The binder covers a patch of a bacterial mRNA interferase where several strands meet neighbouring loops, a surface that mixes hydrophobic side chains with charged and polar ones. All structures and effects described here come from computation, not from measurement.

Target sequence: MPLEISKFSIFIADLGETLGTEPGKIRPVVVIQTDLLNDAHPSTIVCPLTTNILPKGQPIRVRVSPSRSSGLRQDSEVMVDQIRTIDNRRFLRRIGRLTRGQKERLARAVHLLVCE

Starting binder sequence: GEEELAEQAYRALRRLVEFDLPEEQQNDIFDAYQYFQDGDFEKAIELAKKVIEEVEDEEAKALLEELLKLYEEYKAAAERRAAQ

In silico complex, binder last:
């Protein structure tokens, strides 16, 4: 059954085998790919989430608290430095999406990491 | 070793995904696995035990019991390594 993939939505995804320090296996991810490409591309750019909260002030991490909107039940951080493209077949289940403030912080973090 | 236990847990979870379990049970299963991946073994074990009591499908329950055993074994192995 096809999942509707949209920017800033949060999914459970199978990231596959781990290699070195890369987060893998099954975990939440947030879609950062533009909706101009979603539905048309067989792959999607995402950032994985972790419950290992880093010390305050980390620009490569965006905090996402548990909420009905995010679908997360654990305090989590988006690992912007672990940005990657995954095949759309790796998405298992949609669980929510980011709030407006979280979207803005994530967009700034991605810009800083990959554009500056 | 610990790496083999983690791989077995991943495979068991991949099989569980194929079951059409109630949404709350699916949520608990994924939460337990995330706790396990992030090193919070006590929460992973506690949540796995809760879900095992709720799941009605016998094959899915057997897979959850396998996951619980793997979480417990991994925790014990990690504790032994830390004590060295």
């Amino acid at each position: 059954m096809p999942l509707e993939i949209s920017k800033f939505s949060i999914f459970i995804a199978d990231l596959g085998e781990t290699l070195g320090t890369e987060p893998g296996k099954i975990r939440p991810v947030v879609v950062i790919q533009t909706d101009l490409l979603n539905d048309a591309h067989p792959s999607t750019i995402v950032c994985p989430l972790t419950t290992n909260i880093l010390p305050k002030g980390q620009p490569i991490r965006v905090r996402v608290s548990p909420s009905r909107s995010s679908g997360l039940r654990q305090d989590s951080e988006v690992m912007v430095d672990q940005i990657r493209t995954i095949d759309n077949r790796r998405f298992l289940r949609r669980i929510g999406r980011l709030t407006r403030g979280q979207k803005e912080r994530l967009a700034r973090a991605v810009h800083l990491l990959v554009c500056e | 070793g610990e790496e083999e236990l983690a791989e077995q847990a991943y495979r068991a979870l991949r099989r569980l995904v194929e079951f059409d379990l109630p949404e709350e049970q699916q949520n608990d299963i994924f939460d337990a696995y995330q706790y396990f991946q992030d090193g919070d073994f006590e929460k992973a074990i506690e949540l796995a035990k809760k879900v095992i009591e709720e799941v009605e499908d016998e094959e899915a329950k057997a897979l959850l019991e396998e996951l619980l055993k793997l979480y417990e074994e991994y925790k014990a192995a990690a504790e032994r390594r830390a004590a060295q």

The starting design is a minibinder of 84 residues. Its first helix lies against the target's Asp14, Lys25 and Ile26. Its second helix also meets Ile26, along with the target's Ile12, Arg27, Pro28, Thr51, Arg73, Gln74 and Arg93. Each candidate carries mutations in the binder and is compared with the template, the best design so far.

## Candidate 1: Q34E

The binder's Gln34, on the second helix, rests on the target's Pro28 and Thr51 and hydrogen-bonds to Gln74. What happens when it becomes glutamate?

Prediction: Q34E is expected to reduce affinity. The model finds no reliable placement for the binder, so new contacts cannot be read. A negative charge may be costly to bury beside the target's Pro28.

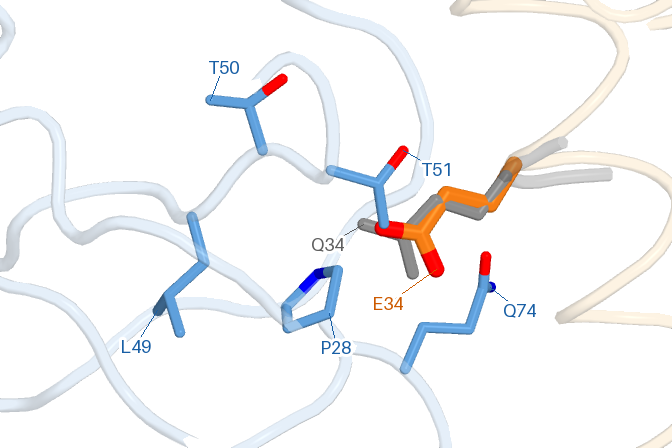
Q34E near the target's Pro28, Thr51 and Gln74, with the old side chain gray, the new one orange and target residues blue. The close-ups each come from a single predicted structure, whose polar contacts are dashed; some don't hold up in repeat predictions, and the text doesn't count them.

## Candidate 2: D38Q

Further along that helix, Asp38 forms a salt bridge with the target's Arg27 and hydrogen-bonds to Thr51, including its backbone. How does a neutral glutamine fare?

Prediction: D38Q is expected to enhance affinity greatly, and it becomes the template. Gln38 hydrogen-bonds to the target's Thr51 and Gln74, while the binder's Phe30 gains contact with Arg27 and Pro28. The longer amide may bridge the two target loops well enough to outweigh the lost salt bridge.

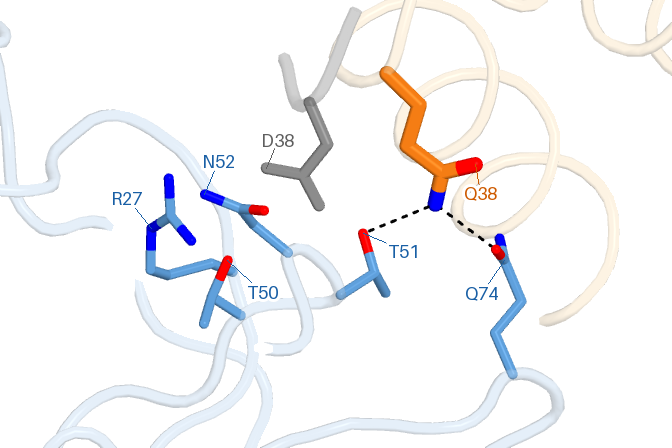
D38Q with the target's Arg27, Thr51 and Gln74.

## Candidate 3: F30L

The binder's Phe30, in the middle of the second helix, lies against the target's Ile12, Ile26, Arg27 and Pro28. What does a change to leucine do?

Prediction: The predicted effect is strongly negative. Leu30 keeps only the target's Ile12, and the binder's Arg14 stops pressing on Asp14 and Ile26. In this template, the smaller side chain probably leaves the hydrophobic patch underfilled.

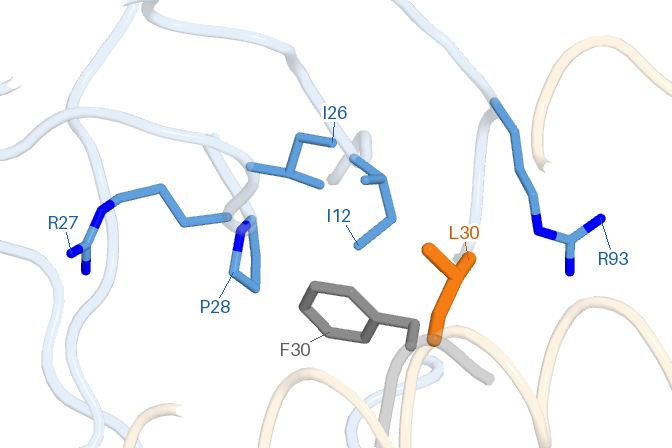
F30L among the target's Ile12, Ile26, Arg27 and Pro28.

## Candidate 4: L13I

On the first helix, Leu13 touches the target's Ile26. Does swapping it for its isomer matter?

Prediction: L13I is a poorer predicted binder. Ile13 still meets the target's Ile26, though the binder's Gln34 loses touch with Thr51. The contacts say little about the cause, but isoleucine's branching near the backbone may suit a helix less well.

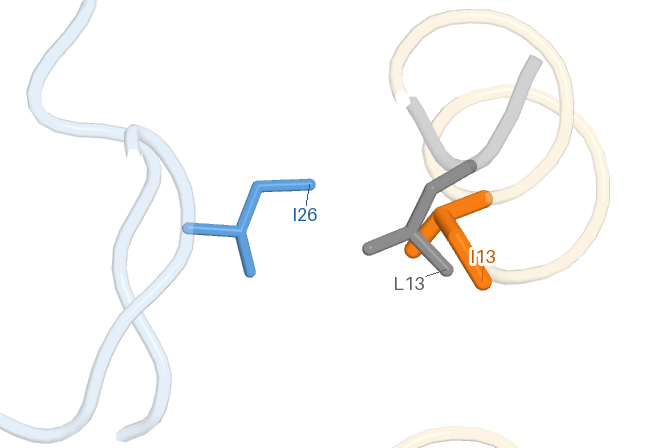
L13I beside the target's Ile26.

## Candidate 5: Q34F

In the current template, the binder's Gln34 leans on the target's Thr51 and hydrogen-bonds to Gln74. What if phenylalanine takes its place?

Prediction: Affinity is expected to stay about the same, and the template is kept. Phe34 spreads over the target's Ile12, Ile26, Arg27 and Pro28, with a backbone hydrogen bond to Gln74. Elsewhere, the binder's Glu23 gains a salt bridge to the target's Arg93 while its Glu24 loses one to Arg73. Gains and losses may simply cancel.

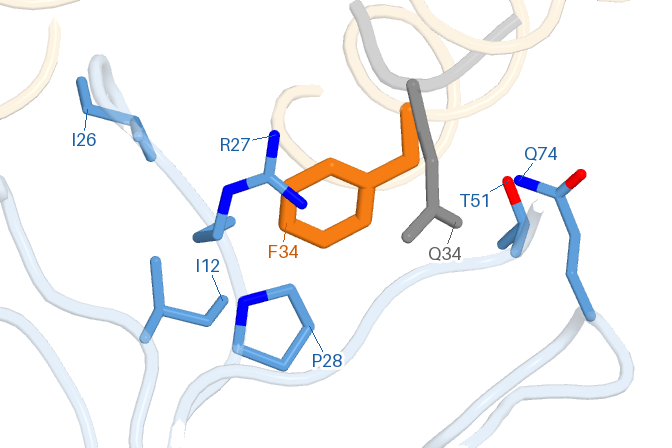
Q34F with the target's Ile12, Ile26, Arg27, Pro28 and Gln74.

## Candidate 6: Y35D

Next door, the binder's Tyr35 rests against the target's Gln74. How does aspartate do here?

Prediction: Y35D is expected to hurt badly, and the modelled complex becomes uncertain. A short, charged side chain probably cannot replace the broad surface that the ring offers to the target's loop.

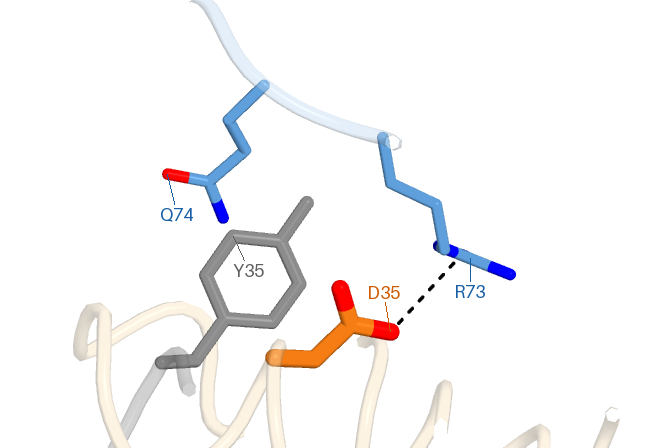
Y35D near the target's Arg73 and Gln74.

## Candidate 7: F30A

The binder's Phe30 still covers the target's Ile12, Ile26, Arg27 and Pro28. What follows from trimming it to alanine?

Prediction: This candidate is a far poorer predicted binder, with no trustworthy docking arrangement. A lone methyl group would likely leave a gap at the centre of the interface.

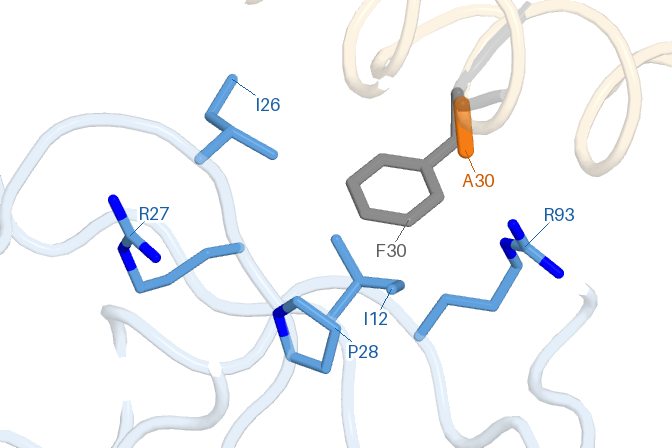
F30A laid onto the earlier design's pose, with the target's Ile12, Ile26, Arg27 and Pro28.

## Candidate 8: Q34H

Histidine offers both a ring and hydrogen-bonding atoms. What is its effect in place of the binder's Gln34, which contacts the target's Thr51 and Gln74?

Prediction: A large drop in affinity is expected, and the model cannot settle on a pose. The small polar ring may reproduce neither glutamine's flexible hydrogen bonding nor phenylalanine's hydrophobic packing.

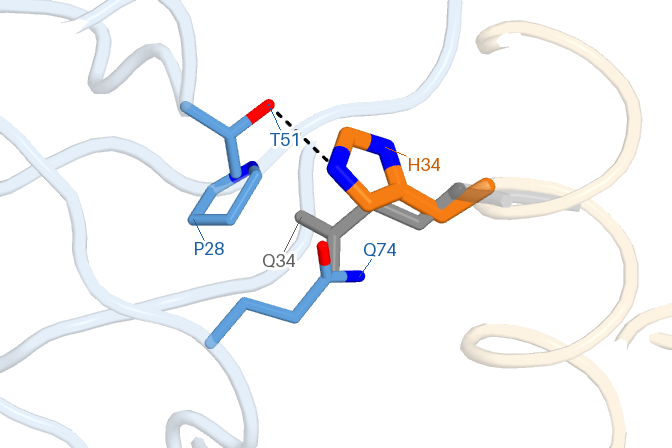
Q34H near the target's Pro28, Thr51 and Gln74.

## Candidate 9: Y10M

Tyr10, on the binder's first helix, hydrogen-bonds to the target's Asp14 and lies against that residue, Gly16, Lys25 and Ile26. How does flexible methionine compare?

Prediction: The predicted effect is negative and large, leaving the binder's position in doubt. Methionine has neither the hydroxyl nor the flat ring, and either loss could loosen this helix from the target.

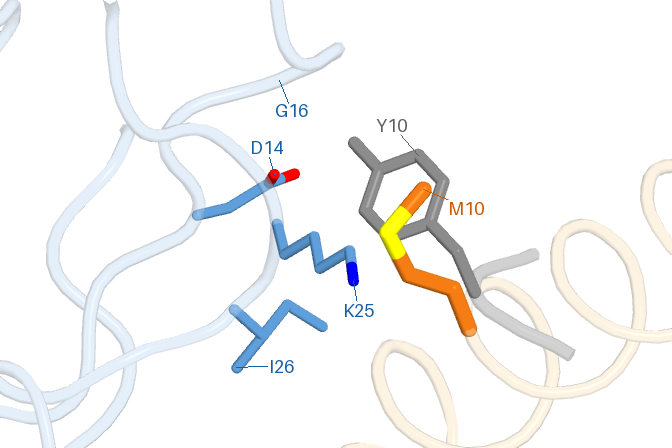
Y10M with the target's Asp14, Gly16, Lys25 and Ile26.

## Candidate 10: Y10L

What about leucine in place of the same Tyr10, with its hydrogen bond to the target's Asp14 and its packing on Gly16, Lys25 and Ile26?

Prediction: Y10L is expected to reduce affinity sharply, again without a dependable pose. Taken with methionine, this suggests that hydrophobicity alone is not enough here, although it does not separate the ring's role from the hydroxyl's.

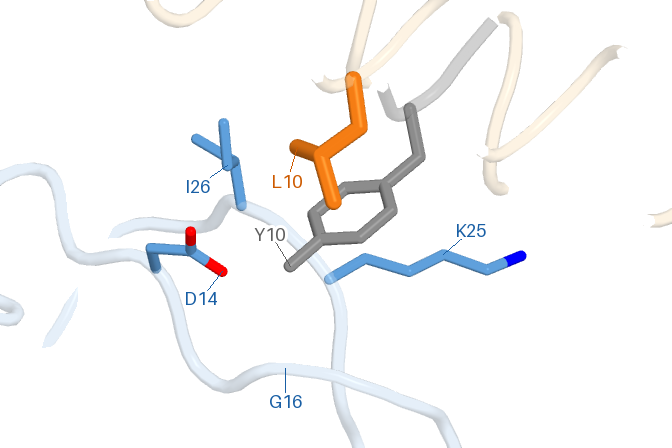
Y10L with the target's Asp14, Gly16, Lys25 and Ile26.

## Candidate 11: F30W

Tryptophan is larger than the binder's Phe30, which sits on the target's Ile12, Ile26, Arg27 and Pro28. What does the extra bulk bring?

Prediction: F30W is expected to hurt severely, and no convincing complex emerges. The double ring may be too large for this site. With leucine and alanine, it points to a narrow size preference in this template.

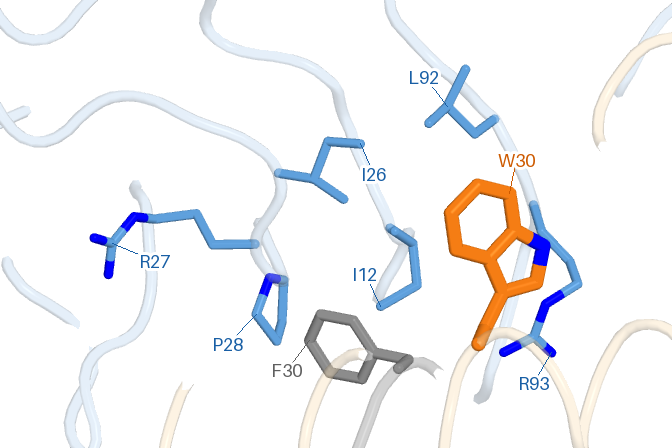
F30W among the target's Ile12, Ile26, Pro28 and Arg93.

## Candidate 12: F30L and D31F

The binder's Phe30 covers the target's Ile12, Ile26, Arg27 and Pro28, while its neighbour Asp31 lies against Arg73 and forms a salt bridge with it. What happens when they become leucine and phenylalanine together?

Prediction: The pair gives a better predicted binder and becomes the template. The pose shifts, with Leu30 on the target's Ile12 and Arg93, and Phe31 on Ile12 and Arg73. The binder's Gln37 also regains a hydrogen bond, present at the start, to the backbone of the target's Ile26.

Since F30L alone is strongly unfavorable, D31F appears to rescue it, perhaps by restoring hydrophobic cover over the target's Ile12 from a new direction. Whether D31F would help beside the original Phe30 is untested.

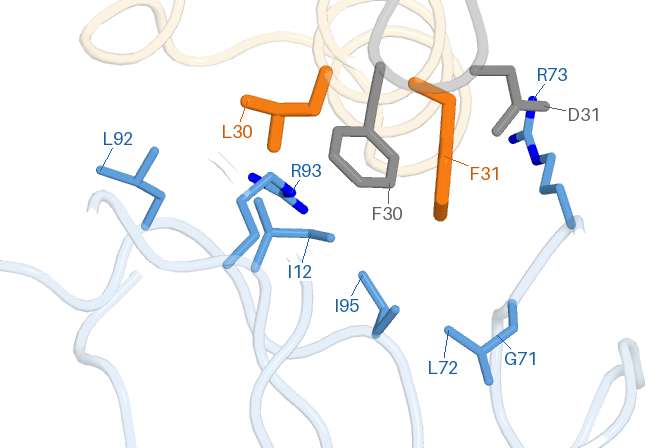
F30L and D31F with the target's Ile12, Leu72, Arg73, Arg93 and Ile95.

## Candidate 13: F31E

The binder's new Phe31 touches the target's Ile12 and Arg73. How does a return to negative charge, this time glutamate, play out?

Prediction: The predicted effect is strongly negative. Glu31 forms a salt bridge with the target's Arg73 but does not reach Ile12. The binder's Glu23 also pairs with the target's Arg93, yet neither gain compensates. Alongside Leu30, hydrophobic packing at position 31 seems to matter more than charge pairing.

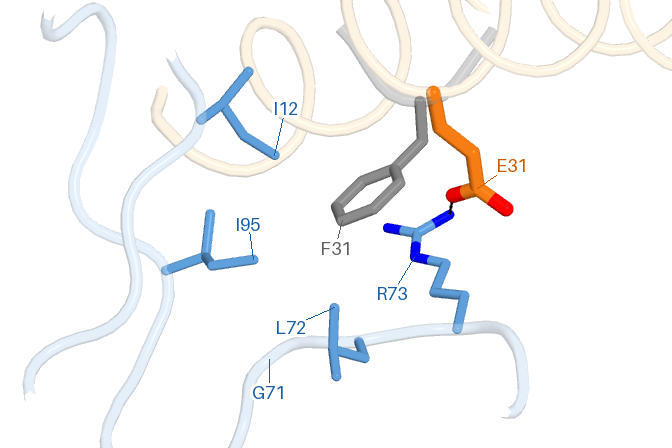
F31E near the target's Ile12, Leu72 and Arg73.

## Candidate 14: Q37I

Gln37, on the binder's second helix, rests on the target's Ile26 and hydrogen-bonds to its backbone. What does isoleucine do in this spot?

Prediction: Q37I is expected to reduce affinity substantially. Ile37 lies against the target's Arg27 instead, and the binder's Gln34 takes up a hydrogen bond to the Ile26 backbone. That substitute appears insufficient, suggesting that a polar side chain is best placed at position 37.

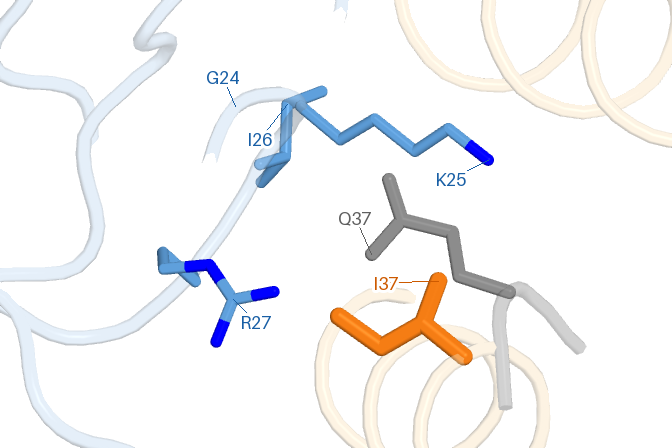
Q37I beside the target's Lys25, Ile26 and Arg27.

## Candidate 15: L13F and F31Y

The binder's Leu13 touches the target's Ile26, and its Phe31 touches Ile12 and Arg73. What comes of enlarging the first to phenylalanine and adding a hydroxyl to the second?

Prediction: Together they are expected to hurt. Phe13 stays on the target's Ile26. Tyr31 keeps Arg73 and hydrogen-bonds to the backbone of Gly71 but leaves Ile12, while the binder's Leu30 loses the target's Arg93. Reduced hydrophobic contact is a plausible cause, though neither mutation can be blamed individually.

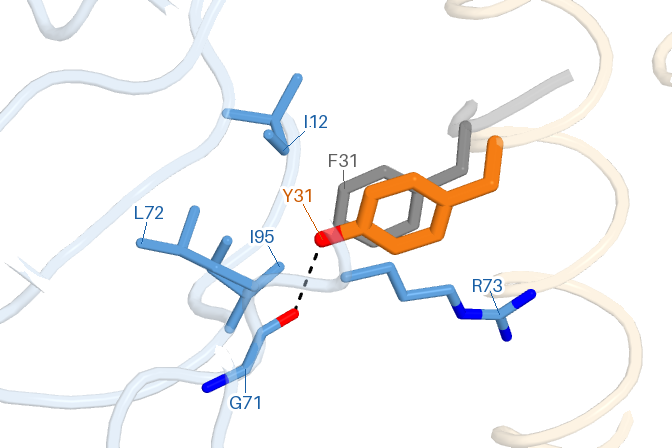
F31Y with the target's Ile12, Gly71 and Arg73.

## Candidate 16: Q34W

In the shifted pose, the binder's Gln34 only grazes the target's Ile12, Ile26, Arg27 and Pro28. How does tryptophan fare there?

Prediction: Q34W is expected to enhance affinity and is carried forward. Trp34 lies across the target's Ile26, Arg27, Pro28 and Thr51. The binder's Phe31 now reaches the target's Ile95, and its Glu23 forms a salt bridge with Arg93. The large ring probably fills space left open with Leu30. The earlier substitutions at position 34 sit beside Phe30, so they are not directly comparable.

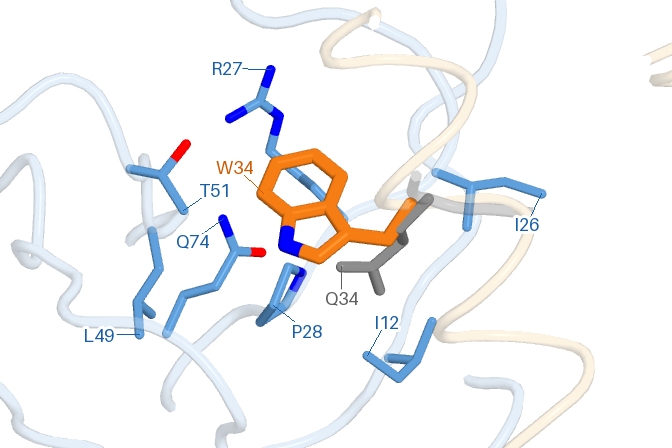
Q34W with the target's Ile26, Arg27, Pro28 and Thr51.

## The final design

The best design overall is candidate 16, which combines D38Q, F30L, D31F and Q34W. It is a far better predicted binder than the start, and its interface is modelled with confidence.

Final binder sequence: GEEELAEQAYRALRRLVEFDLPEEQQNDILFAYWYFQQGDFEKAIELAKKVIEEVEDEEAKALLEELLKLYEEYKAAAERRAAQ

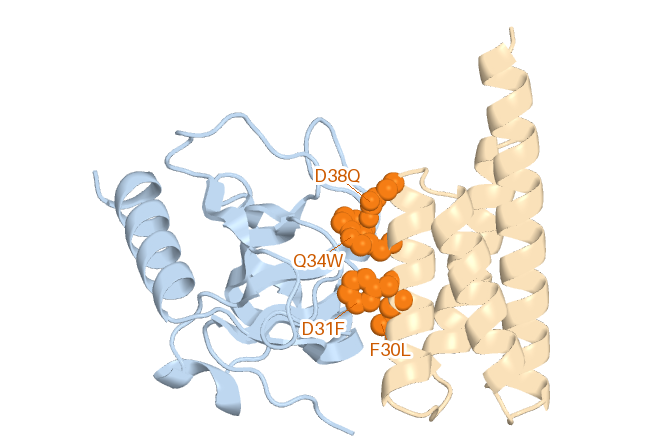
The whole final complex, with the target pale blue, the binder pale orange and the side chains that differ from the start as orange spheres.

## What this target wants

The predictions favor a hydrophobic centre on the binder's second helix. Leu30 covers the target's Ile12 and Arg93, Phe31 meets Leu72, Arg73 and Ile95, and Trp34 spans Ile26, Arg27, Pro28 and Thr51. These positions are best chosen together, since leucine at 30 is favored only in company with phenylalanine at 31.

Around that centre, the predictions favor glutamine at binder position 37 for the target's Ile26 backbone, and glutamine at 38 with tyrosine at 35 for its Gln74. On the first helix, they favor keeping Tyr10 against the target's Asp14 and Leu13 against its Ile26. Salt bridges line the modelled rim, from the binder's Glu7, Arg14, Glu23 and Asp28, but none of these positions is tested directly.

The predictions argue against acidic side chains at binder positions 31, 34, 35 and 38, despite the target's nearby arginines. They also disfavor alanine or tryptophan at 30, histidine at 34, isoleucine at 13 or 37, and methionine or leucine at 10.